# Reshaping a minibinder against an FAD-binding oxidoreductase

The target is an FAD-binding oxidoreductase from Alphaproteobacteria.

Target sequence: KDTTTLTLRAERRAMRWRPGQFAFFRAPEAGLSEPHPFTIASAPRPDGTLTFSIRGLGGWTRSLPAILRTGTRVQVEGPYGRFNFRKGGARQIWLAGGIGITPFLAWAESLTEAESRDIHLIYCVPTQEEAIGVETLRAAAARNPRFSFEVVVTTRDGRLTAERLIGAVPFAIRQADLWFCGPTGLKDGILKGLKAQGQTPRRVRFEQFEFT

Starting binder: MPRIILKEGESATVIFRLRDSILTVKIRVRDGIATVNIFKDGRFVERFREEVDPDDTEAVLFVYQDDDGIELHVEMGYVNGELVILVNVWENR

In silico complex, binder last:
């Protein structure tokens, strides 16, 4: 679909960030002079590169593939944000809707085989073709048996229900942290359903708005 | 449902008079940390702590549940530079 993945390399000073943070992006040479916030979709890497995944919902974001080329100079200001799974407890549900997957991709990439938390990610997308970063998720699951994930394709499987989430999560939900990024309707529907079944997580952390 | 706005250094107390209990929720913001202390019938039962920053896009929902069927939700996050706190309680059968 209209999702653009940008991989950037610092020319001199590398920004240090934690997985799940966001940064402001500008590309003045390409006419994109206003800073715009995007979630950093990658964990810190030895080569200093970082990745943004940007959905082309508006005029200038839709035009990004046509105006950015390898070698285009960009400016990145950051990092910002405190969304960080390491603040959570030993059992975590990560719930992503659409482009809301991006902080979780960065988190998953950062996981090592030494990670001791039990983590289950549910990634909801309209179609399989719109799912991004699945190879990153597979690699993370291969590195650590405590991390698992599934992709829910809503046009094929229907919307995620609390019942399906309860059946999929391999640990006690009431003792878990739920991390959410995605459409508010998904969050509200799942929490309502979980509450109706006496399965409300002890803590829910979420981003208040979507980034493009 | 009570909606509370707090600034650094401020606090609020919300009291719920339930069928068989009194639930008191005390919320304080100091040094960028929001602390929620929950009392049931005068006895401390639970504490939640969270770093809060006006530049964060994160919100958090804390859930207290007990064996008497009380479920308390405390949700907080910055909206337009103000820390907004929502408190809701249910008595489940």
């Amino acid at each position: 679909k209209d999702t653009t993945t940008l991989t950037l390399r610092a020319e001199r000073r590398a920004m240090r960030w934690r997985p799940g943070q966001f940064a402001f992006f500008r590309a003045p040479e390409a006419g994109l002079s206003e800073p715009h916030p995007f979630t950093i979709a990658s964990a810190p890497r030895p080569d200093g590169t970082l990745t943004f995944s940007i959905r082309g919902l508006g005029g200038w974001t839709r035009s990004l593939p046509a105006i950015l080329r390898t070698g285009t100079r960009v400016q990145v200001e950051g990092p910002y944000g405190r969304f960080n799974f390491r603040k959570g407890g030993a059992r975590q549900i990560w719930l992503a809707g659409g482009i809301g997957i991006t902080p979780f991709l960065a988190w998953a990439e950062s996981l090592t085989e030494a990670e001791s938390r039990d983590i289950h990610l549910i990634y909801c997308v309209p179609t399989q073709e719109e799912a991004i970063g699945v190879e990153t998720l597979r690699a993370a699951a291969a590195r650590n048996p405590r991390f698992s994930f599934e992709v829910v394709v809503t046009t094929r499987d229907g919307r995620l229900t609390a019942e399906r989430l309860i059946g999929a999560v391999p640990f006690a939900i009431r003792q878990a942290d739920l991390w959410f990024c995605g459409p508010t309707g998904l969050k509200d529907g799942i929490l309502k359903g979980l509450k109706a079944q006496g399965q409300t997580p002890r803590r829910v952390r979420f981003e208040q708005f979507e980034f493009t | 449902m009570p909606r509370i706005i707090l600034k650094e250094g401020e606090s609020a107390t919300v009291i719920f008079r339930l069928r068989d209990s009194i639930l008191t929720v005390k919320i304080r913001v100091r040094d960028g940390i929001a602390t929620v202390n929950i009392f049931k019938d005068g006895r401390f039962v639970e504490r939640f702590r969270e770093e809060v920053d006006p530049d964060d896009t994160e919100a958090v929902l804390f859930v207290y549940q007990d064996d008497d069927g009380i479920e308390l939700h405390v949700e907080m996050g910055y909206v337009n530079g103000e820390l907004v706190i929502l408190v809701n309680v249910w008595e489940n059968r």

All structures and outcomes here come from computer prediction, and real binding may differ.

## Round 1: Ala59 to Leu, Gln65 to Asp

Problem: Binder Ala59 pairs backbones with target Phe206 and rests against it and Gln208. Binder Gln65 hydrogen-bonds to target Thr200's backbone. Compared with the starting design, our first baseline, do these substitutions improve predicted binding?

Solution: No, it declines sharply, and no reliable binding arrangement emerges. Leucine may crowd the paired strands, or aspartate may fall short of Thr200.

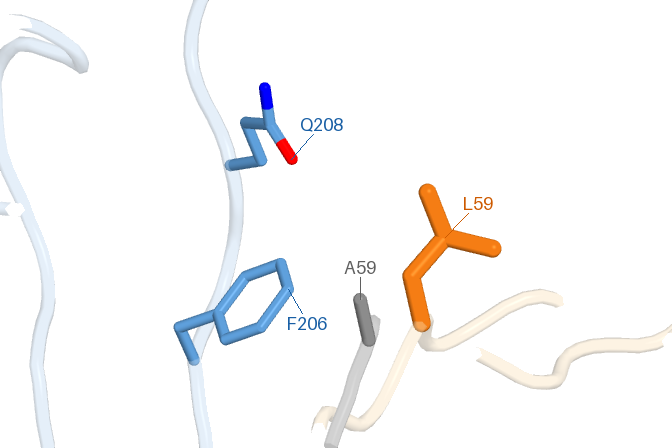
Ala59 to Leu beside target Phe206 and Gln208, with the old side chain gray, the new one orange and target residues blue. Throughout, dashed lines are the polar contacts of just the one model drawn; only those that persist from model to model count as bonds in the text.

## Round 2: Glu58 to Ile

Problem: Glu58, in a binder loop, touches target Phe83 and forms salt bridges with Lys87 and Arg205. Does isoleucine favor binding or disfavor it?

Solution: The prediction favors it, and Ile58 joins the baseline. It lies against target Phe83 and Glu207, while binder Glu51 picks up Lys87. An aromatic ring and a negative charge are probably better neighbors for isoleucine than for glutamate.

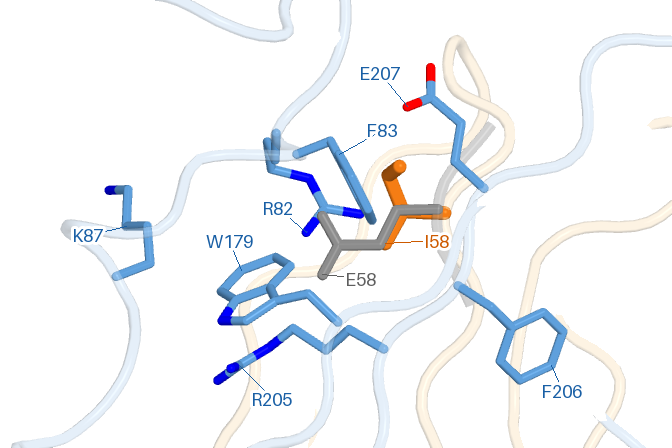
Glu58 to Ile, with target Phe83, Lys87, Arg205 and Glu207.

## Round 3: Arg47 to Asp, Val63 to Gln

Problem: Binder Arg47 has no lasting target contact. Binder Val63 nestles against target Thr200, Pro201 and Arg202, pairing backbones with the last. What is the verdict on these substitutions?

Solution: Unfavorable, with much weaker predicted binding. Asp47 only grazes Arg202. Gln63 keeps the backbone bond but packs against Thr200 alone, and binder Gln65 loses its bond there. The site may need a compact nonpolar group, though Asp47 could also contribute.

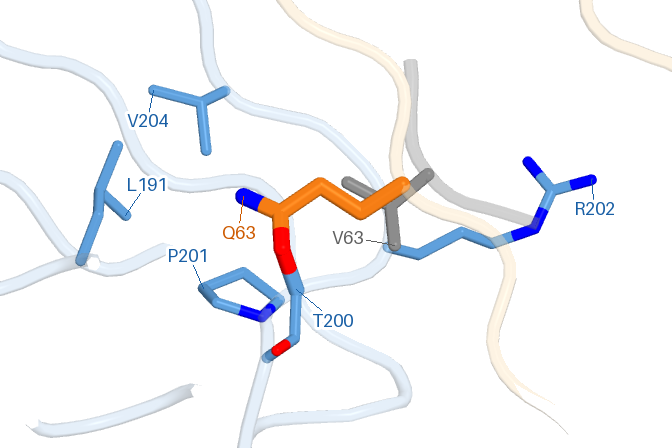
Val63 to Gln, with target Thr200, Pro201 and Arg202.

## Round 4: Asp53 to Tyr, Val60 to Trp

Problem: Binder Asp53 leans on target Arg82, and binder Val60 lies against target Arg203 and Arg205. What happens to binding with two aromatic replacements?

Solution: It is predicted to weaken. Tyr53 still meets Arg82, but Trp60 touches only Arg205. Lost negative charge or excess bulk could be responsible.

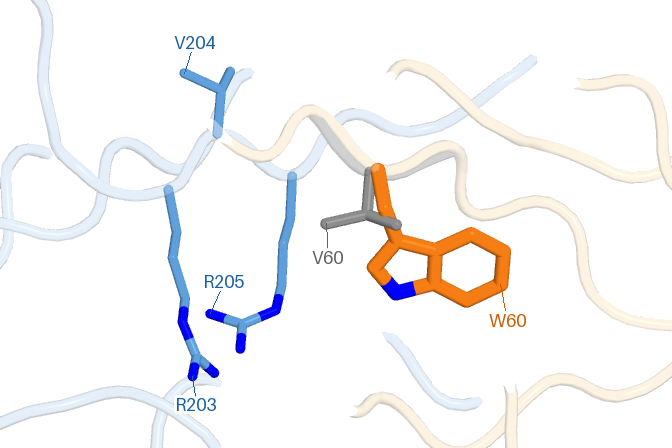
Val60 to Trp, with target Arg203 and Arg205.

## Round 5: Phe48 to Ile

Problem: Binder Phe48, on a strand, rests against target Arg202. Would isoleucine hold the target more firmly?

Solution: No, far less firmly, the prediction says. Ile48 leaves Arg202 and scarcely reaches Arg203. A flat ring can lie along an arginine and attract its charge, so hydrophobicity alone is probably insufficient here.

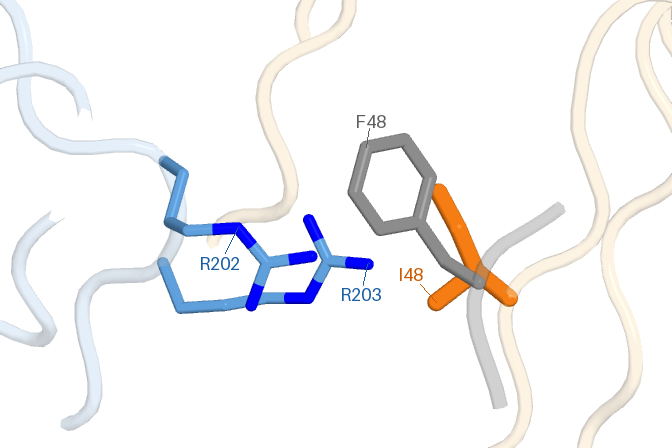
Phe48 to Ile, with target Arg202 and Arg203.

## Round 6: Glu46 to Gln, Glu51 to Asp

Problem: Binder Glu46 forms a salt bridge with target Arg202. Binder Glu51 forms one with target Lys87, and its backbone hydrogen-bonds to target Arg82. Do these substitutions improve on the baseline?

Solution: No, predicted binding declines. Asp51 keeps Lys87 but loses the Arg82 bond, and Gln46 has no steady partner. Removing the charge beside Arg202 is a plausible cause, though untested alone.

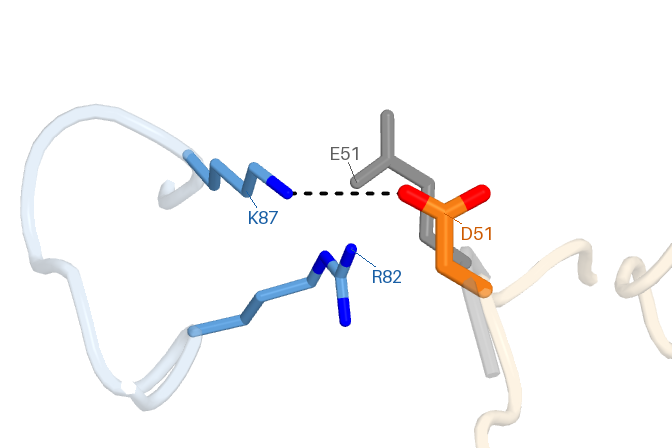
Glu51 to Asp, with target Arg82 and Lys87.

## Round 7: Glu46 to Asp, Trp90 to Tyr

Problem: Binder Glu46 pairs with target Arg202, while binder Trp90 lies against Lys195 on a target helix. Do smaller relatives favor binding or disfavor it?

Solution: They favor it in the prediction, and both enter the baseline. Asp46 and Tyr90 keep those contacts, and binder Glu51 gains a salt bridge to target Arg82. Charge and aromatic character survive, perhaps with a better fit, but neither substitution can claim sole credit.

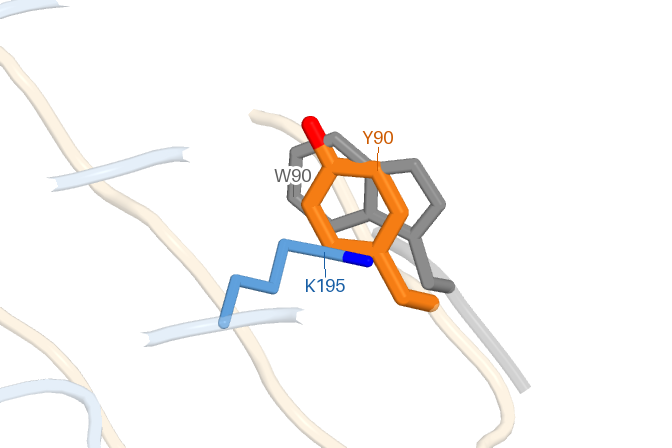
Trp90 to Tyr, with target Lys195.

## Round 8: Glu75 to Asp, Tyr90 to Ile

Problem: Binder Glu75 touches target Phe206 and Phe211, and binder Tyr90 touches target Lys195. What is the verdict here?

Solution: Strongly unfavorable for predicted binding. Asp75 loses both phenylalanines, Ile90 still meets Lys195, and binder Val63 slips off target Pro201. Lysine may prefer an aromatic face, or the shorter acid may sit poorly near the rings.

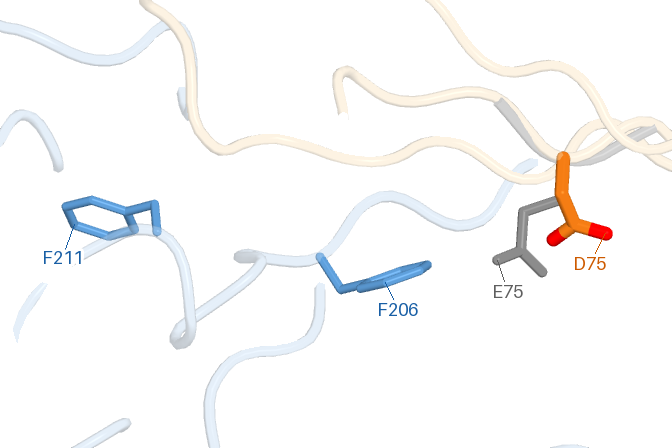
Glu75 to Asp, with target Phe206 and Phe211.

## Round 9: Glu50 to Ala

Problem: Binder Glu50 forms salt bridges with Arg203 and Arg205 on a target strand. What happens if we use alanine?

Solution: Predicted binding gets much weaker, with no trustworthy placement on the target. As the only substitution, it suggests that an acid spanning these arginines anchors the interface.

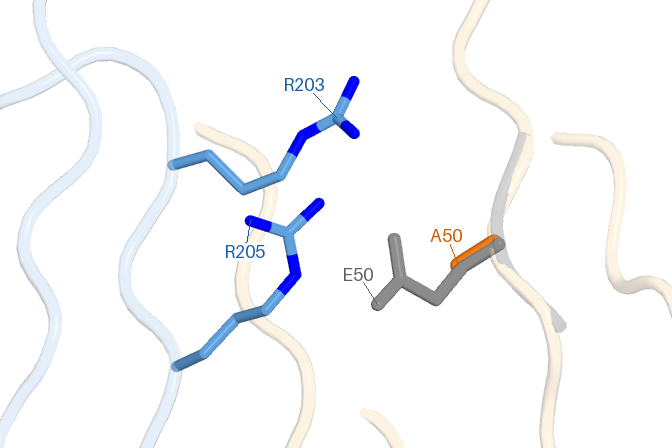
Glu50 to Ala, overlaid on the baseline's pose, with target Arg203 and Arg205.

## Round 10: Leu61 to Met, Phe62 to Leu

Problem: Binder Leu61 pairs backbones with target Val204 and packs against it. Binder Phe62 touches target Arg203. Would these substitutions give a firmer hold?

Solution: Yes, a firmer one is predicted, and both join the baseline. Met61 keeps Val204 and also reaches target Leu191, while Leu62 keeps Arg203. Binder Phe48 now meets Arg203 too, and binder Glu75 leaves target Phe206. Flexible methionine may fill the hydrophobic patch better, or leucine may make room for Phe48.

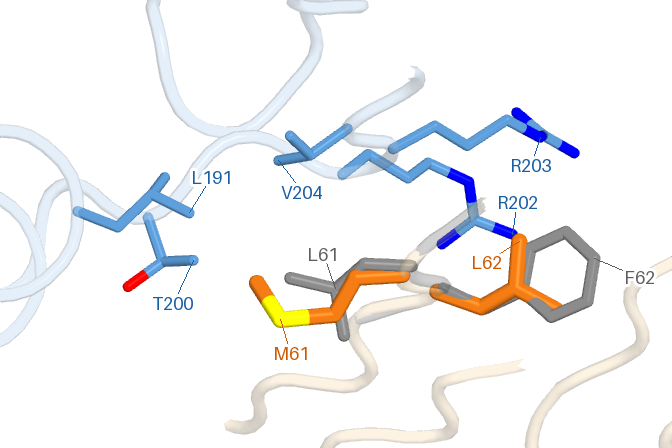
Leu61 to Met and Phe62 to Leu, with target Leu191, Arg203 and Val204.

## Round 11: Glu50 to Pro, Ala59 to Glu

Problem: Binder Glu50 bridges target Arg203 and Arg205, and binder Ala59 sits against target Phe206. Does this version bind better than the baseline?

Solution: No, predicted binding falls steeply, and the binder shifts position. Glu59 keeps Phe206 and gains a salt bridge to target Lys187, but Pro50 only brushes Arg205. Losing that acid again probably dominates, and proline may also distort the strand.

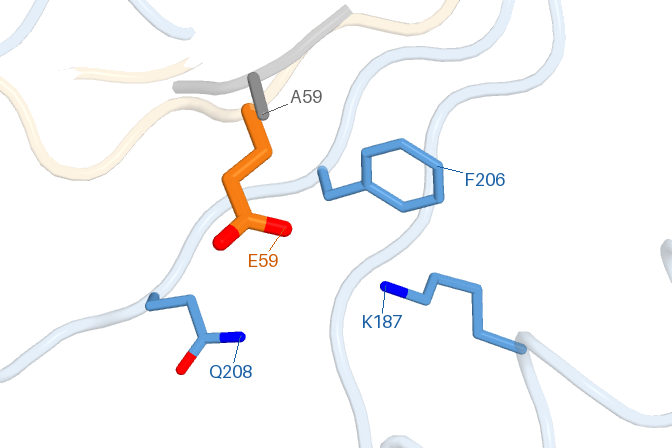
Ala59 to Glu, with target Lys187 and Phe206.

## Round 12: Val87 to Ile

Problem: Binder Val87 sits on a strand without steady target contact. Does isoleucine favor binding or disfavor it?

Solution: Neither, the prediction suggests, so the baseline stays. Ile87 also finds no partner, which probably explains the tolerance, although binder Thr57 gains contact with target Phe22.

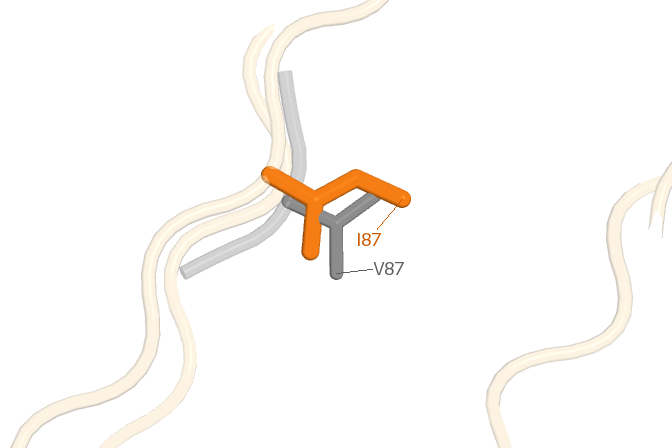
Val87 to Ile, with no target residue near enough to show.

## Round 13: Glu51 to Arg, Ala59 to Gly

Problem: Binder Glu51 forms salt bridges with target Arg82 and Lys87. Binder Ala59 meets target Phe206 through both backbone and side chain. What is the verdict on this pair?

Solution: Neutral, with predicted binding about unchanged and the baseline retained. Arg51 lies against Arg82 despite their like charges, and Gly59 keeps only the backbone bond. The lost contacts seem dispensable, unless the substitutions offset each other.

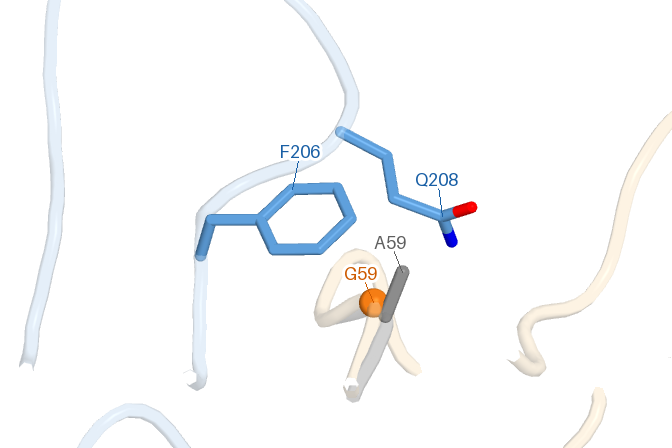
Ala59 to Gly, with target Phe206 and Gln208.

## Round 14: Thr57 to Lys, Glu75 to Met

Problem: Binder Thr57 hydrogen-bonds to target Glu207, while binder Glu75 now lacks a steady partner. What happens if we replace both?

Solution: Little changes in predicted binding, and the baseline stands. Lys57 trades Glu207 for a backbone bond with target Gln208, and Met75 touches target Phe206 and Phe211. Both positions may be peripheral, or their effects may cancel.

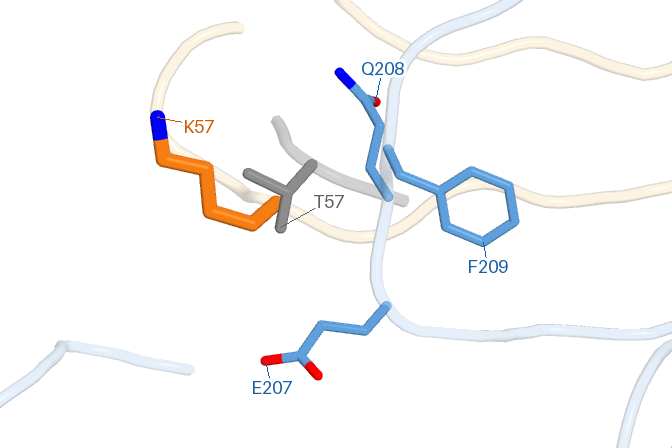
Thr57 to Lys, with target Glu207 and Gln208.

## Round 15: Glu75 to Leu

Problem: Binder Glu75 still makes no lasting target contact. Would leucine tighten the hold?

Solution: No, the predicted hold is about the same, so Glu75 remains. Like methionine, leucine reaches target Phe206 and Phe211. The chemistry matches, but these contacts apparently add little.

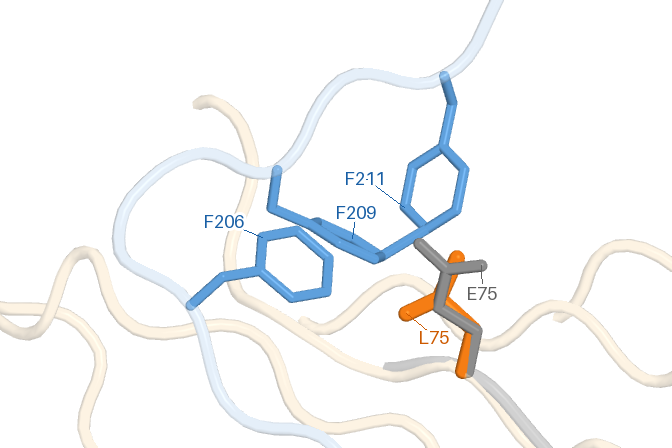
Glu75 to Leu, with target Phe206 and Phe211.

## Round 16: Phe48 to Tyr, Glu50 to Ala

Problem: Binder Phe48 lies against target Arg202 and Arg203, and binder Glu50 bridges Arg203 and Arg205. Do these substitutions improve on the baseline?

Solution: No, predicted binding drops heavily, leaving no dependable arrangement. Ala50 alone did the same, so we learn only that tyrosine does not rescue it.

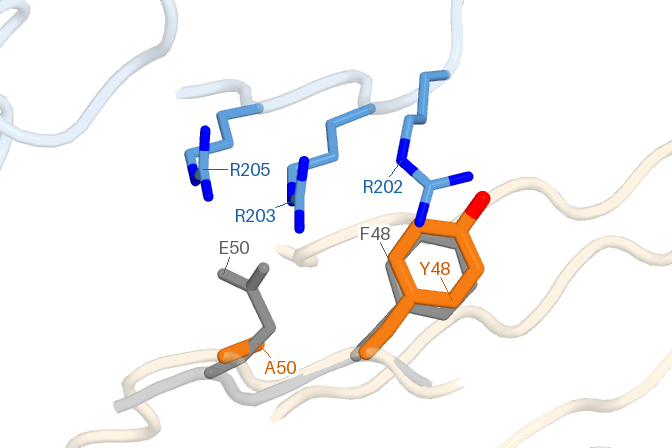
Phe48 to Tyr and Glu50 to Ala, overlaid on the baseline's pose, with target Arg202, Arg203 and Arg205.

## Round 17: Asp53 to Glu

Problem: Asp53, in a binder loop, touches target Arg82 and forms a salt bridge with it. Does a longer acid favor binding or disfavor it?

Solution: Neither, by prediction, and Asp53 stays. Glu53 touches Arg82 without the salt bridge, suggesting that this pairing matters little.

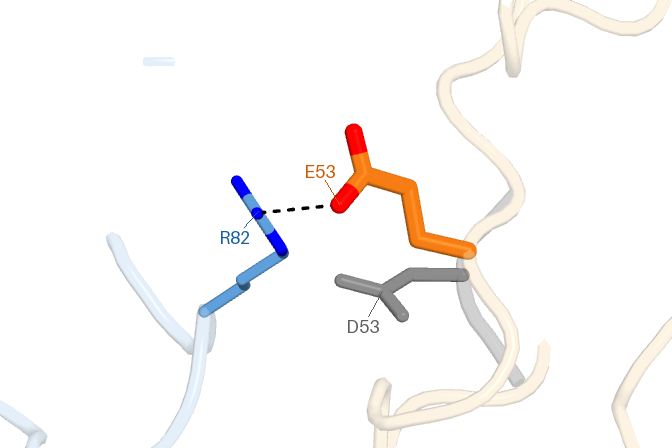
Asp53 to Glu, with target Arg82.

## What this target wants

The best design is the baseline from round 10, carrying Asp46, Ile58, Met61, Leu62 and Tyr90. Its modelled interface is confident, and its predicted binding is far better than at the start.

Final binder: MPRIILKEGESATVIFRLRDSILTVKIRVRDGIATVNIFKDGRFVDRFREEVDPDDTIAVMLVYQDDDGIELHVEMGYVNGELVILVNVYENR

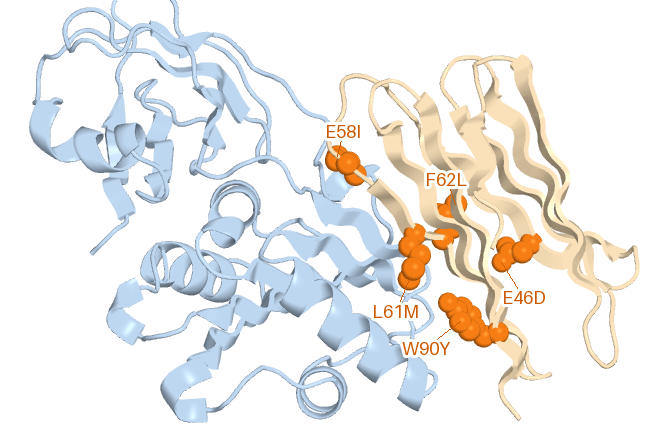
The final complex, with the target pale blue, the binder pale orange and side chains that differ from the start as orange spheres.

The predictions favor a binder strand whose positions 59, 61 and 63 pair backbones with target Phe206, Val204 and Arg202. They suggest a small residue at 59, methionine at 61 reaching target Leu191, and compact nonpolar side chains at 60, 62 and 63, though these preferences come from paired substitutions.

The clearest evidence concerns the target's arginines: binder Glu50 should span Arg203 and Arg205, and an aromatic ring at binder position 48 should lie against Arg202 and Arg203. Isoleucine at 58, beside target Phe83, is also favored on its own. An acid at 46 for target Arg202 and tyrosine at 90 for target Lys195 have support only in combination.

Above all, the predictions warn against removing the acid at 50 or the ring at 48. Extra bulk at 59 or 60 and a polar residue at 63 are also suspect. Binder positions 51, 53, 57, 75 and 87 tolerate some change, but new contacts there bring no clear predicted gain.